Client: The target is a putative phage abortive infection protein from Enterobacteriaceae.

Target sequence: QNLSHYYRFLFNTFKFIDEAEVNDADKKRYANILRAQISNYELLMLFYNCLSEDGRKFQYYFEKYEVLDNLPVIKMAYKNHVLLVNKKCWGDNKQALELINCE

Starting nanobody, numbered sequentially along the chain: QVQLVESGGGLVQAGGSLRLSCAASGFISDLAIFYWYRQAPGKEREWVAAILLILGLVRYADSVKGRFTISRDNAKNTVYLQMNSLKPEDTAVYYCNVKQILGPFRFGDYWGQGTQVTVSA

Computed backbone of the complex, before any changes:
């Protein structure tokens, strides 16, 4: 199967939530439930996919819903890659924020 | 593998109601989104309604908003489309579709055979 269909479906599911006629607190809660279903490997691959030109729109949802909050940065091959996306994407991810703030 | 079987189609007079069912067999993820589409003769297939199972969030096409209701039976792998105030323009084959994540890097996209809905003037 084509990985692009997999990531497009995830993008459209966040879009489904973002466009729902509910308040922002509920959207955040729903996005957190969706995020909890994404494995660490999937989240790591999603991080690098969003750096491509085709994945750039996904960064909007990363920032708004802090999608990378639980990404295990210590398992990244190159930890300074956390600097490649906006700080907002990381939410309260202590591993990422420590690297960003210590530069 | 997932199989989807639609039922509940038929002939109904304008202003009437029908309830379509989509019974799923096989594994359905909590992240699944069920869709209803329809296709009238000579026209492109169009989206009608969707439900995101884990959250129960629903979306509708503008042409059916207020008349159609998508729902799910939590005890069964079955999704419904309640169609009220039917118009001749609603005449089409109605298809159930499920899109889901099956595991790391695995995506499933499954379609039913369709059920005919005919609304007479």
């Amino acid at each position: 199967q084509n990985l692009s269909h997999y990531y497009r479906f995830l993008f459209n599911t966040f879009k489904f939530i973002d466009e729902a006629e509910v308040n922002d607190a509920d959207k955040k809660r729903y996005a957190n439930i969706l995020r909890a279903q994404i494995s660490n490997y999937e989240l790591l691959m999603l991080f690098y996919n969003c750096l491509s030109e085709d994945g750039r729109k996904f960064q909007y949802y990363f920032e708004k819903y802090e999608v990378l909050d639980n990404l295990p940065v210590i398992k990244m091959a190159y930890k300074n890659h956390v600097l490649l996306v906006n700080k907002k994407c990381w939410g309260d991810n202590k591993q990422a924020l420590e690297l960003i703030n210590c530069e | 593998q997932v199989q989807l079987v639609e039922s509940g189609g038929g002939l109904v007079q304008a202003g009437g109601s029908l309830r379509l069912s989509c019974a799923a067999s096989g594994f359905i993820s909590d992240l699944a989104i069920f869709y209803w589409y329809r296709q009238a003769p000579g026209k492109e297939r169009e989206w009608v309604a969707a439900i995101l199972l884990i959250l129960g969030l629903v979306r509708y096409a503008d042409s059916v908003k207020g008349r159609f209701t998508i729902s799910r039976d939590n005890a069964k792998n079955t999704v419904y489309l309640q169609m009220n105030s039917l118009k001749p323009e609603d005449t089409a084959v109605y298809y159930c579709n499920v899109k889901q994540i099956l595991g790391p890097f695995r995506f499933g996209d499954y379609w039913g055979q369709g059920t005919q809905v005919t609304v007479s003037a």

Consultant: All the structures and outcomes here are computed predictions, with no experimental measurements behind them.

Client: Does predicted binding get worse or better with Ile54Trp+Leu55Tyr?

Consultant: Much worse, most likely. In the binder's CDR2, Ile54 rests against target Ile33 and Gln37, and Leu55 against target Ile17, Tyr30 and Ile33. With both mutations, no reliable complex emerges. The rings may be too bulky, though neither can be blamed individually.

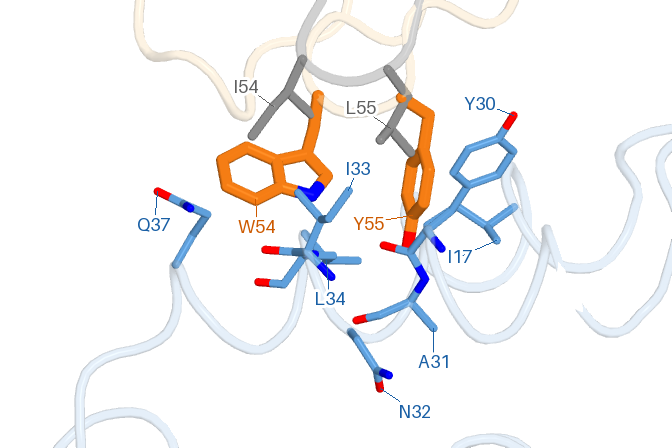
Ile54Trp+Leu55Tyr overlaid on the earlier pose near target Ile17, Tyr30, Ile33 and Gln37, with old side chains gray, new ones orange and target residues blue. In every panel, a dashed line is a polar contact in that particular model; only those that persist from model to model count as bonds in the text.

Client: Does Phe107Tyr make this a weaker binder in the predictions?

Consultant: No, a stronger one, and it becomes the best design so far. This CDR3 ring keeps touching target His5 and Phe9 and adds Tyr6, although its backbone hydrogen bond to target Gln1 is absent from this model. Broader aromatic packing may explain the gain.

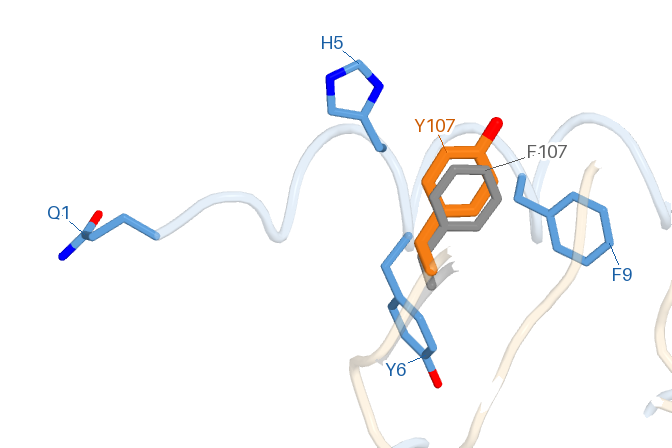
Phe107Tyr beside target Gln1, His5, Tyr6 and Phe9.

Client: Is Ala50Trp predicted to strengthen or weaken binding?

Consultant: To weaken it sharply. Ala50, in CDR2, sits against target Phe16, and with tryptophan the binder has no dependable placement. A space that suits a methyl group probably cannot take a double ring.

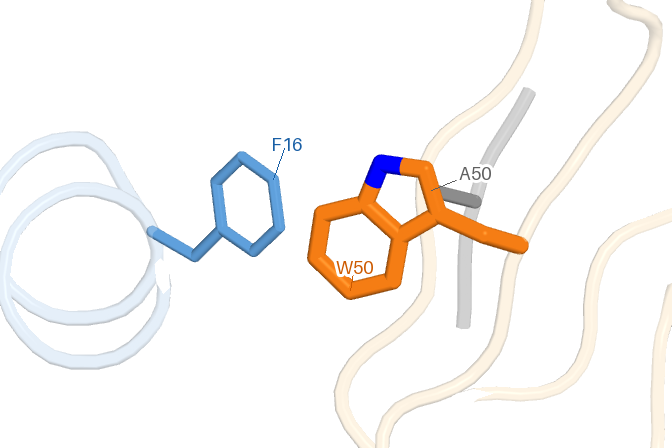
Ala50Trp next to target Phe16.

Client: Does Leu31His reduce the binder's modelled hold on the target?

Consultant: Yes, greatly. Leu31, in CDR1, leans on target Gln37, whereas the histidine candidate has no convincing bound arrangement. A flat, polar ring may be a poor substitute for branched hydrocarbon here.

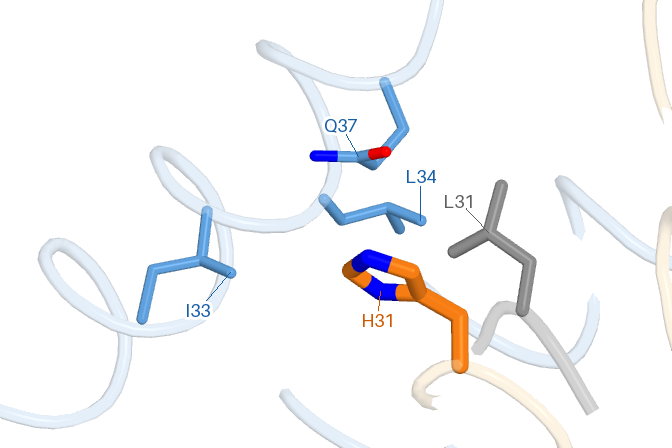
Leu31His near target Ile33, Leu34 and Gln37.

Client: Should Phe105Asn+Tyr107Asp bind less well than the best design so far?

Consultant: Yes, far less well, by prediction. In CDR3, Phe105 covers target Leu3, Tyr6, Tyr41, Glu42 and Met45, while Tyr107 covers target His5, Tyr6 and Phe9. The candidate's position on the target becomes uncertain. Small polar groups probably suit this largely hydrophobic surface badly, but their separate effects are unknown.

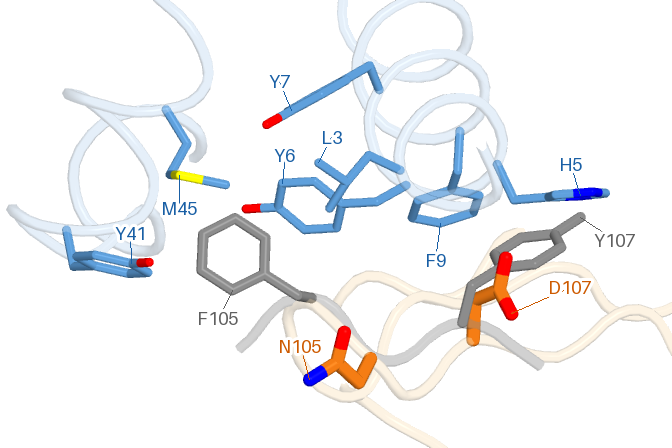
Phe105Asn+Tyr107Asp facing target Leu3, His5, Tyr6, Phe9, Tyr41 and Met45.

Client: Is binding expected to get worse or better with Leu52Ser?

Consultant: Much worse, most likely. Leu52, in CDR2, nestles against target Thr13 and Phe16, and serine gives no trustworthy complex. Its short, polar side chain would presumably leave that part of the helix uncovered.

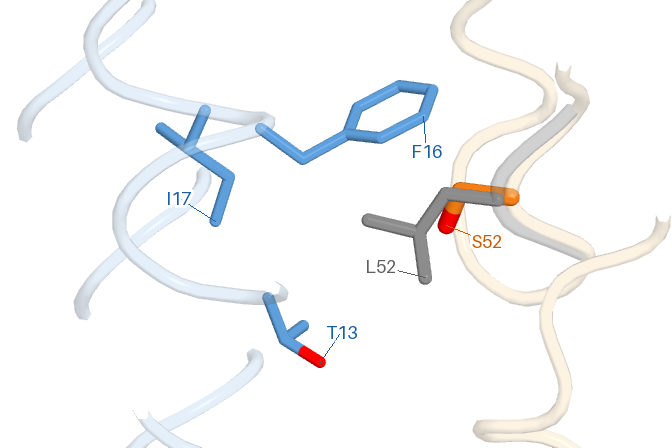
Leu52Ser overlaid on the earlier pose by target Thr13, Phe16 and Ile17.

Client: Does Leu31Ala make the binder weaker?

Consultant: Yes, much weaker in the prediction. As with histidine, replacing the leucine beside target Gln37 leaves the binding arrangement unresolved. Alanine is nonpolar, so this position seems to need aliphatic bulk too.

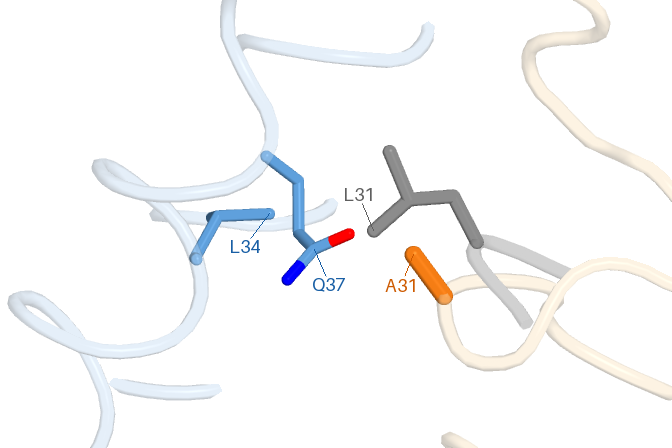
Leu31Ala near target Leu34 and Gln37.

Client: Is Ile101Thr predicted to strengthen or weaken binding?

Consultant: To strengthen it, so it joins Phe107Tyr in the best design so far. Both side chains at this CDR3 position touch target Tyr6 and Phe9, and binder Leu31 now reaches target Phe9 as well. Threonine keeps isoleucine's branching in a smaller shape, perhaps letting the loops settle closer.

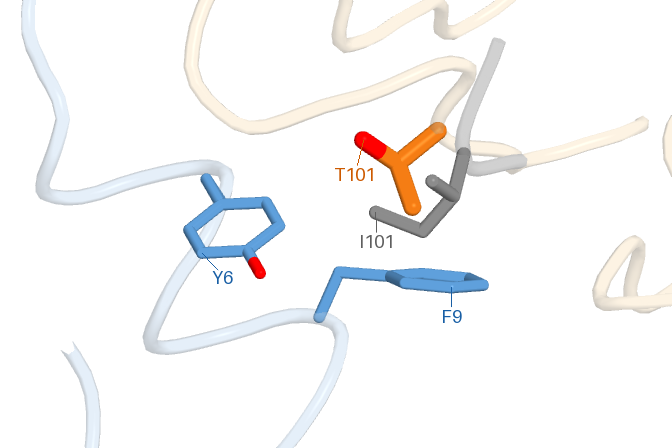
Ile101Thr against target Tyr6 and Phe9.

Client: Does Lys99His+Pro104Leu loosen the predicted hold?

Consultant: Yes, severely. Both lie in CDR3. His99 meets target Phe9 as lysine does, and Leu104 adds target Leu3 and Tyr41 to proline's partners, Tyr6, Glu42 and Met45. Meanwhile, binder Ile33 in CDR1 loses target Phe16. The contacts hardly explain so large a drop, and either mutation could be responsible.

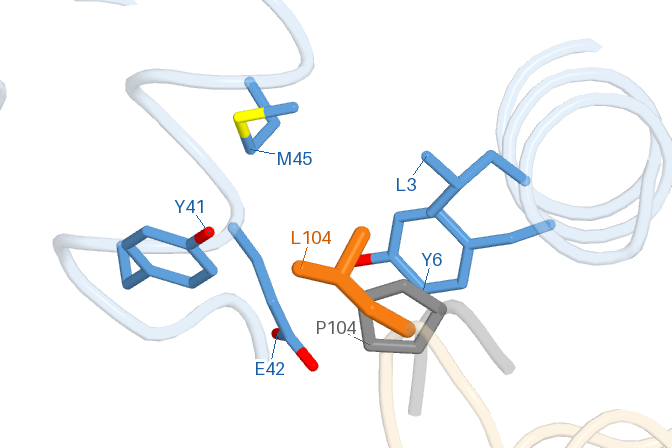
Pro104Leu among target Leu3, Tyr6, Tyr41, Glu42 and Met45.

Client: Does Leu55Val+Gly56Asp bind less well than the best design so far?

Consultant: No, it is predicted to bind better, and both mutations are carried forward. Val55 keeps target Tyr30 and Ile33 but gives up Ile17, which binder Leu52 picks up. Binder Arg59 gains packing against target Glu19. Neither glycine nor aspartate at 56 touches the target consistently. CDR2 may sit more snugly, but the credit belongs to the pair.

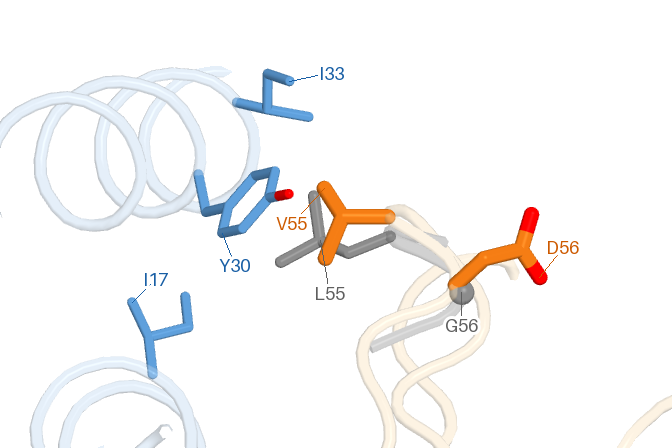
Leu55Val+Gly56Asp near target Ile17, Tyr30 and Ile33.

Client: Does modelled binding get worse or better with Lys99Pro?

Consultant: Worse, most likely. Lysine lies against target Phe9, which proline only grazes. Binder Ile33 also loses target Phe9 and Thr13, and binder Pro104 loses target Glu42. Proline's short reach and constrained backbone may shift CDR3 and its neighbors.

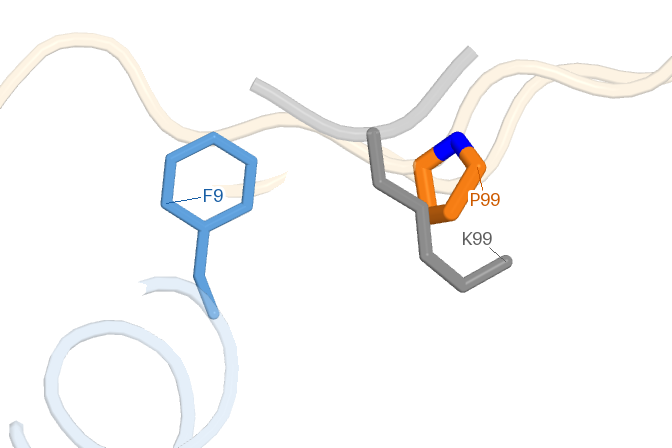
Lys99Pro beside target Phe9.

Client: Does Leu52Tyr make for a weaker binder?

Consultant: Yes, a far weaker one is predicted. Leucine now contacts target Thr13, Phe16 and Ile17, while tyrosine yields no credible complex. Given the serine result, this site appears to need a medium-sized hydrophobic side chain.

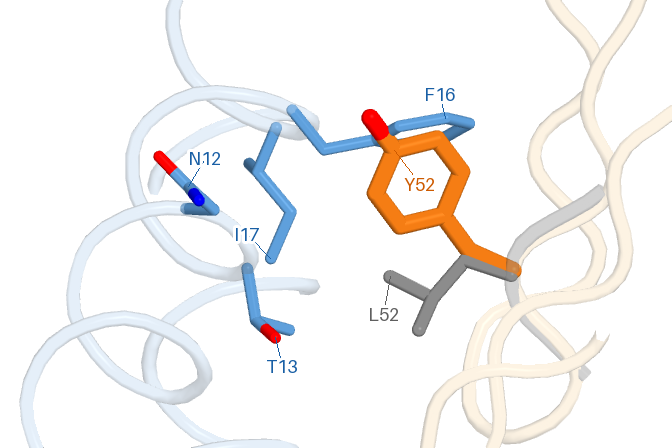
Leu52Tyr overlaid on the earlier pose by target Asn12, Thr13, Phe16 and Ile17.

Client: Is Leu31Ile+Ile54Leu predicted to strengthen or weaken binding?

Consultant: Neither; predicted binding stays about the same, and the pair is not kept. Ile31 retains leucine's current partners, target Phe9 and Leu34, and adds Gln37. Leu54 retains target Ile33 and Gln37 and adds Leu34. Both swaps preserve size and hydrophobicity, which may be why they are tolerated together.

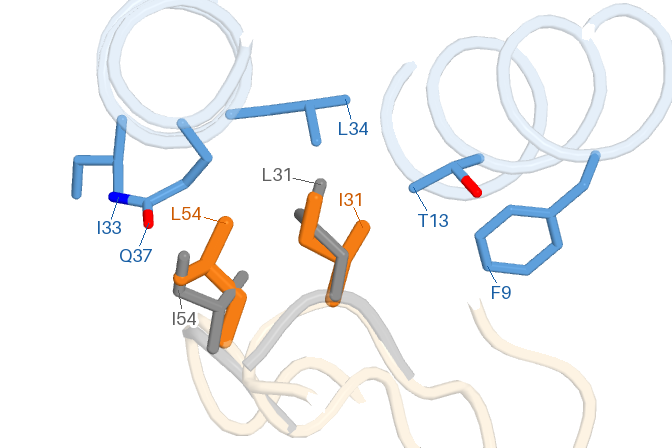
Leu31Ile+Ile54Leu near target Phe9, Ile33, Leu34 and Gln37.

Client: Does Arg59Tyr reduce how well the binder holds on?

Consultant: Yes, the predicted hold is greatly reduced. Arg59, in CDR2, lies along target Phe16, Glu19 and Ala20 and forms a salt bridge with Glu19. With tyrosine, the model cannot place the binder reliably. Losing the positive charge and flexible reach is a plausible cause.

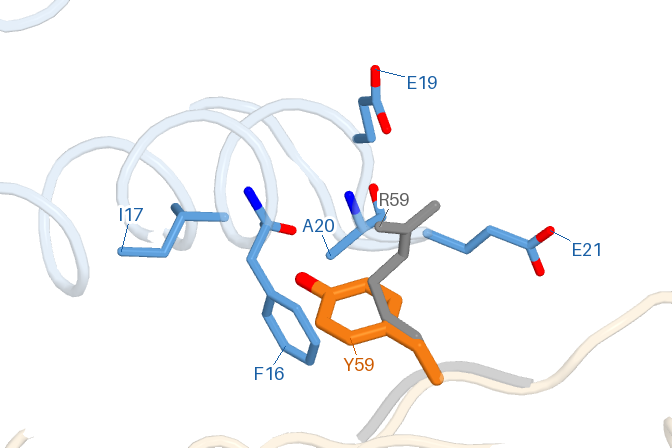
Arg59Tyr overlaid on the earlier pose near target Phe16, Glu19 and Ala20.

Client: Does Val55Ala bind less well than the best design so far?

Consultant: Yes, less well in the model. Valine spans target Tyr30 and Ile33, but alanine reaches only Tyr30, and binder Arg59 loses its packing against target Glu19. Alanine is probably too small to fill this hydrophobic patch.

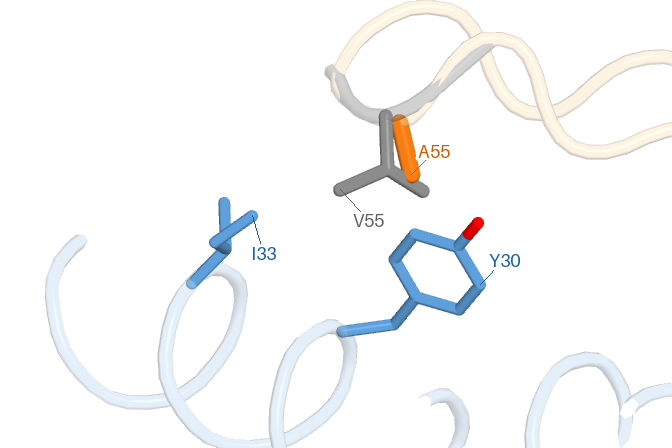
Val55Ala beside target Tyr30 and Ile33.

Client: Does predicted binding get worse or better with Phe105Val?

Consultant: Most likely neither, and the mutation is not kept. Phenylalanine contacts target Leu3, Tyr6, Glu42 and Met45, whereas valine just brushes target Gln1 and Leu3. Binder Leu31 also loses target Leu34. The contacts do not explain the unchanged result, which suggests this ring matters less than its footprint implies.

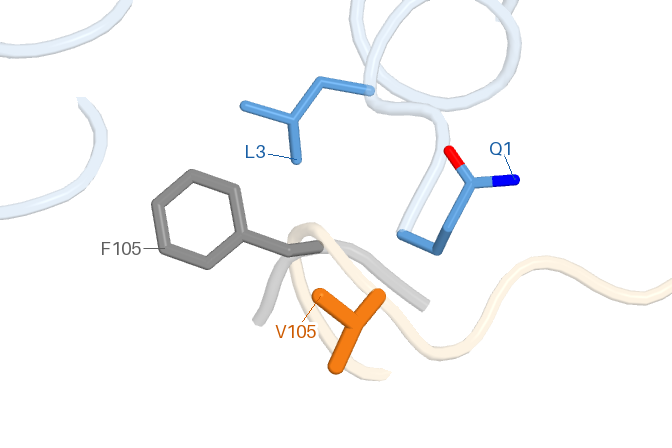
Phe105Val near target Gln1 and Leu3, with the old binder overlaid on the new pose.

Client: Which design is best overall?

Consultant: The one carrying Leu55Val+Gly56Asp+Ile101Thr+Phe107Tyr. It is predicted to bind far better than the start, with moderate confidence in the interface. Its model shows the backbone hydrogen bond from binder Tyr107 to target Gln1, and a salt bridge from framework Lys65 to target Glu21.

Final sequence: QVQLVESGGGLVQAGGSLRLSCAASGFISDLAIFYWYRQAPGKEREWVAAILLIVDLVRYADSVKGRFTISRDNAKNTVYLQMNSLKPEDTAVYYCNVKQTLGPFRYGDYWGQGTQVTVSA

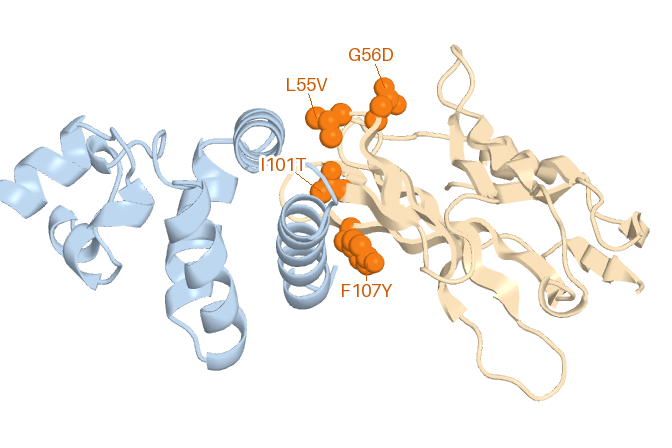
The final complex, with the target pale blue, the binder pale orange and side chains that differ from the start as orange spheres.

Client: What does this target want from a binder?

Consultant: The predictions favor closely fitted, mostly hydrophobic coverage of its helices. Around target Thr13, Phe16 and Ile17, that means a small residue at binder position 50 and leucine at 52, with binder Ile33 and Leu57 contributing contacts, though neither is varied here. Toward target Tyr30, Ile33, Leu34 and Gln37, they favor branched aliphatic side chains at binder 31, 54 and 55, with Val55 accompanied by Asp56.

Over target His5, Tyr6 and Phe9, they favor tyrosine at binder 107, compact threonine at 101 and lysine at 99. Binder Arg59 supplies a positive charge opposite target Glu19, while position 105 accepts phenylalanine or valine.

They disfavor large rings at binder 50 and 52, shrinking 31, 52 or 55 to alanine or serine size, histidine at 31, tyrosine at 59 and proline at 99. The pairs Ile54Trp+Leu55Tyr, Phe105Asn+Tyr107Asp and Lys99His+Pro104Leu are also best avoided. Side-chain fit appears to matter more than simply touching more of the target.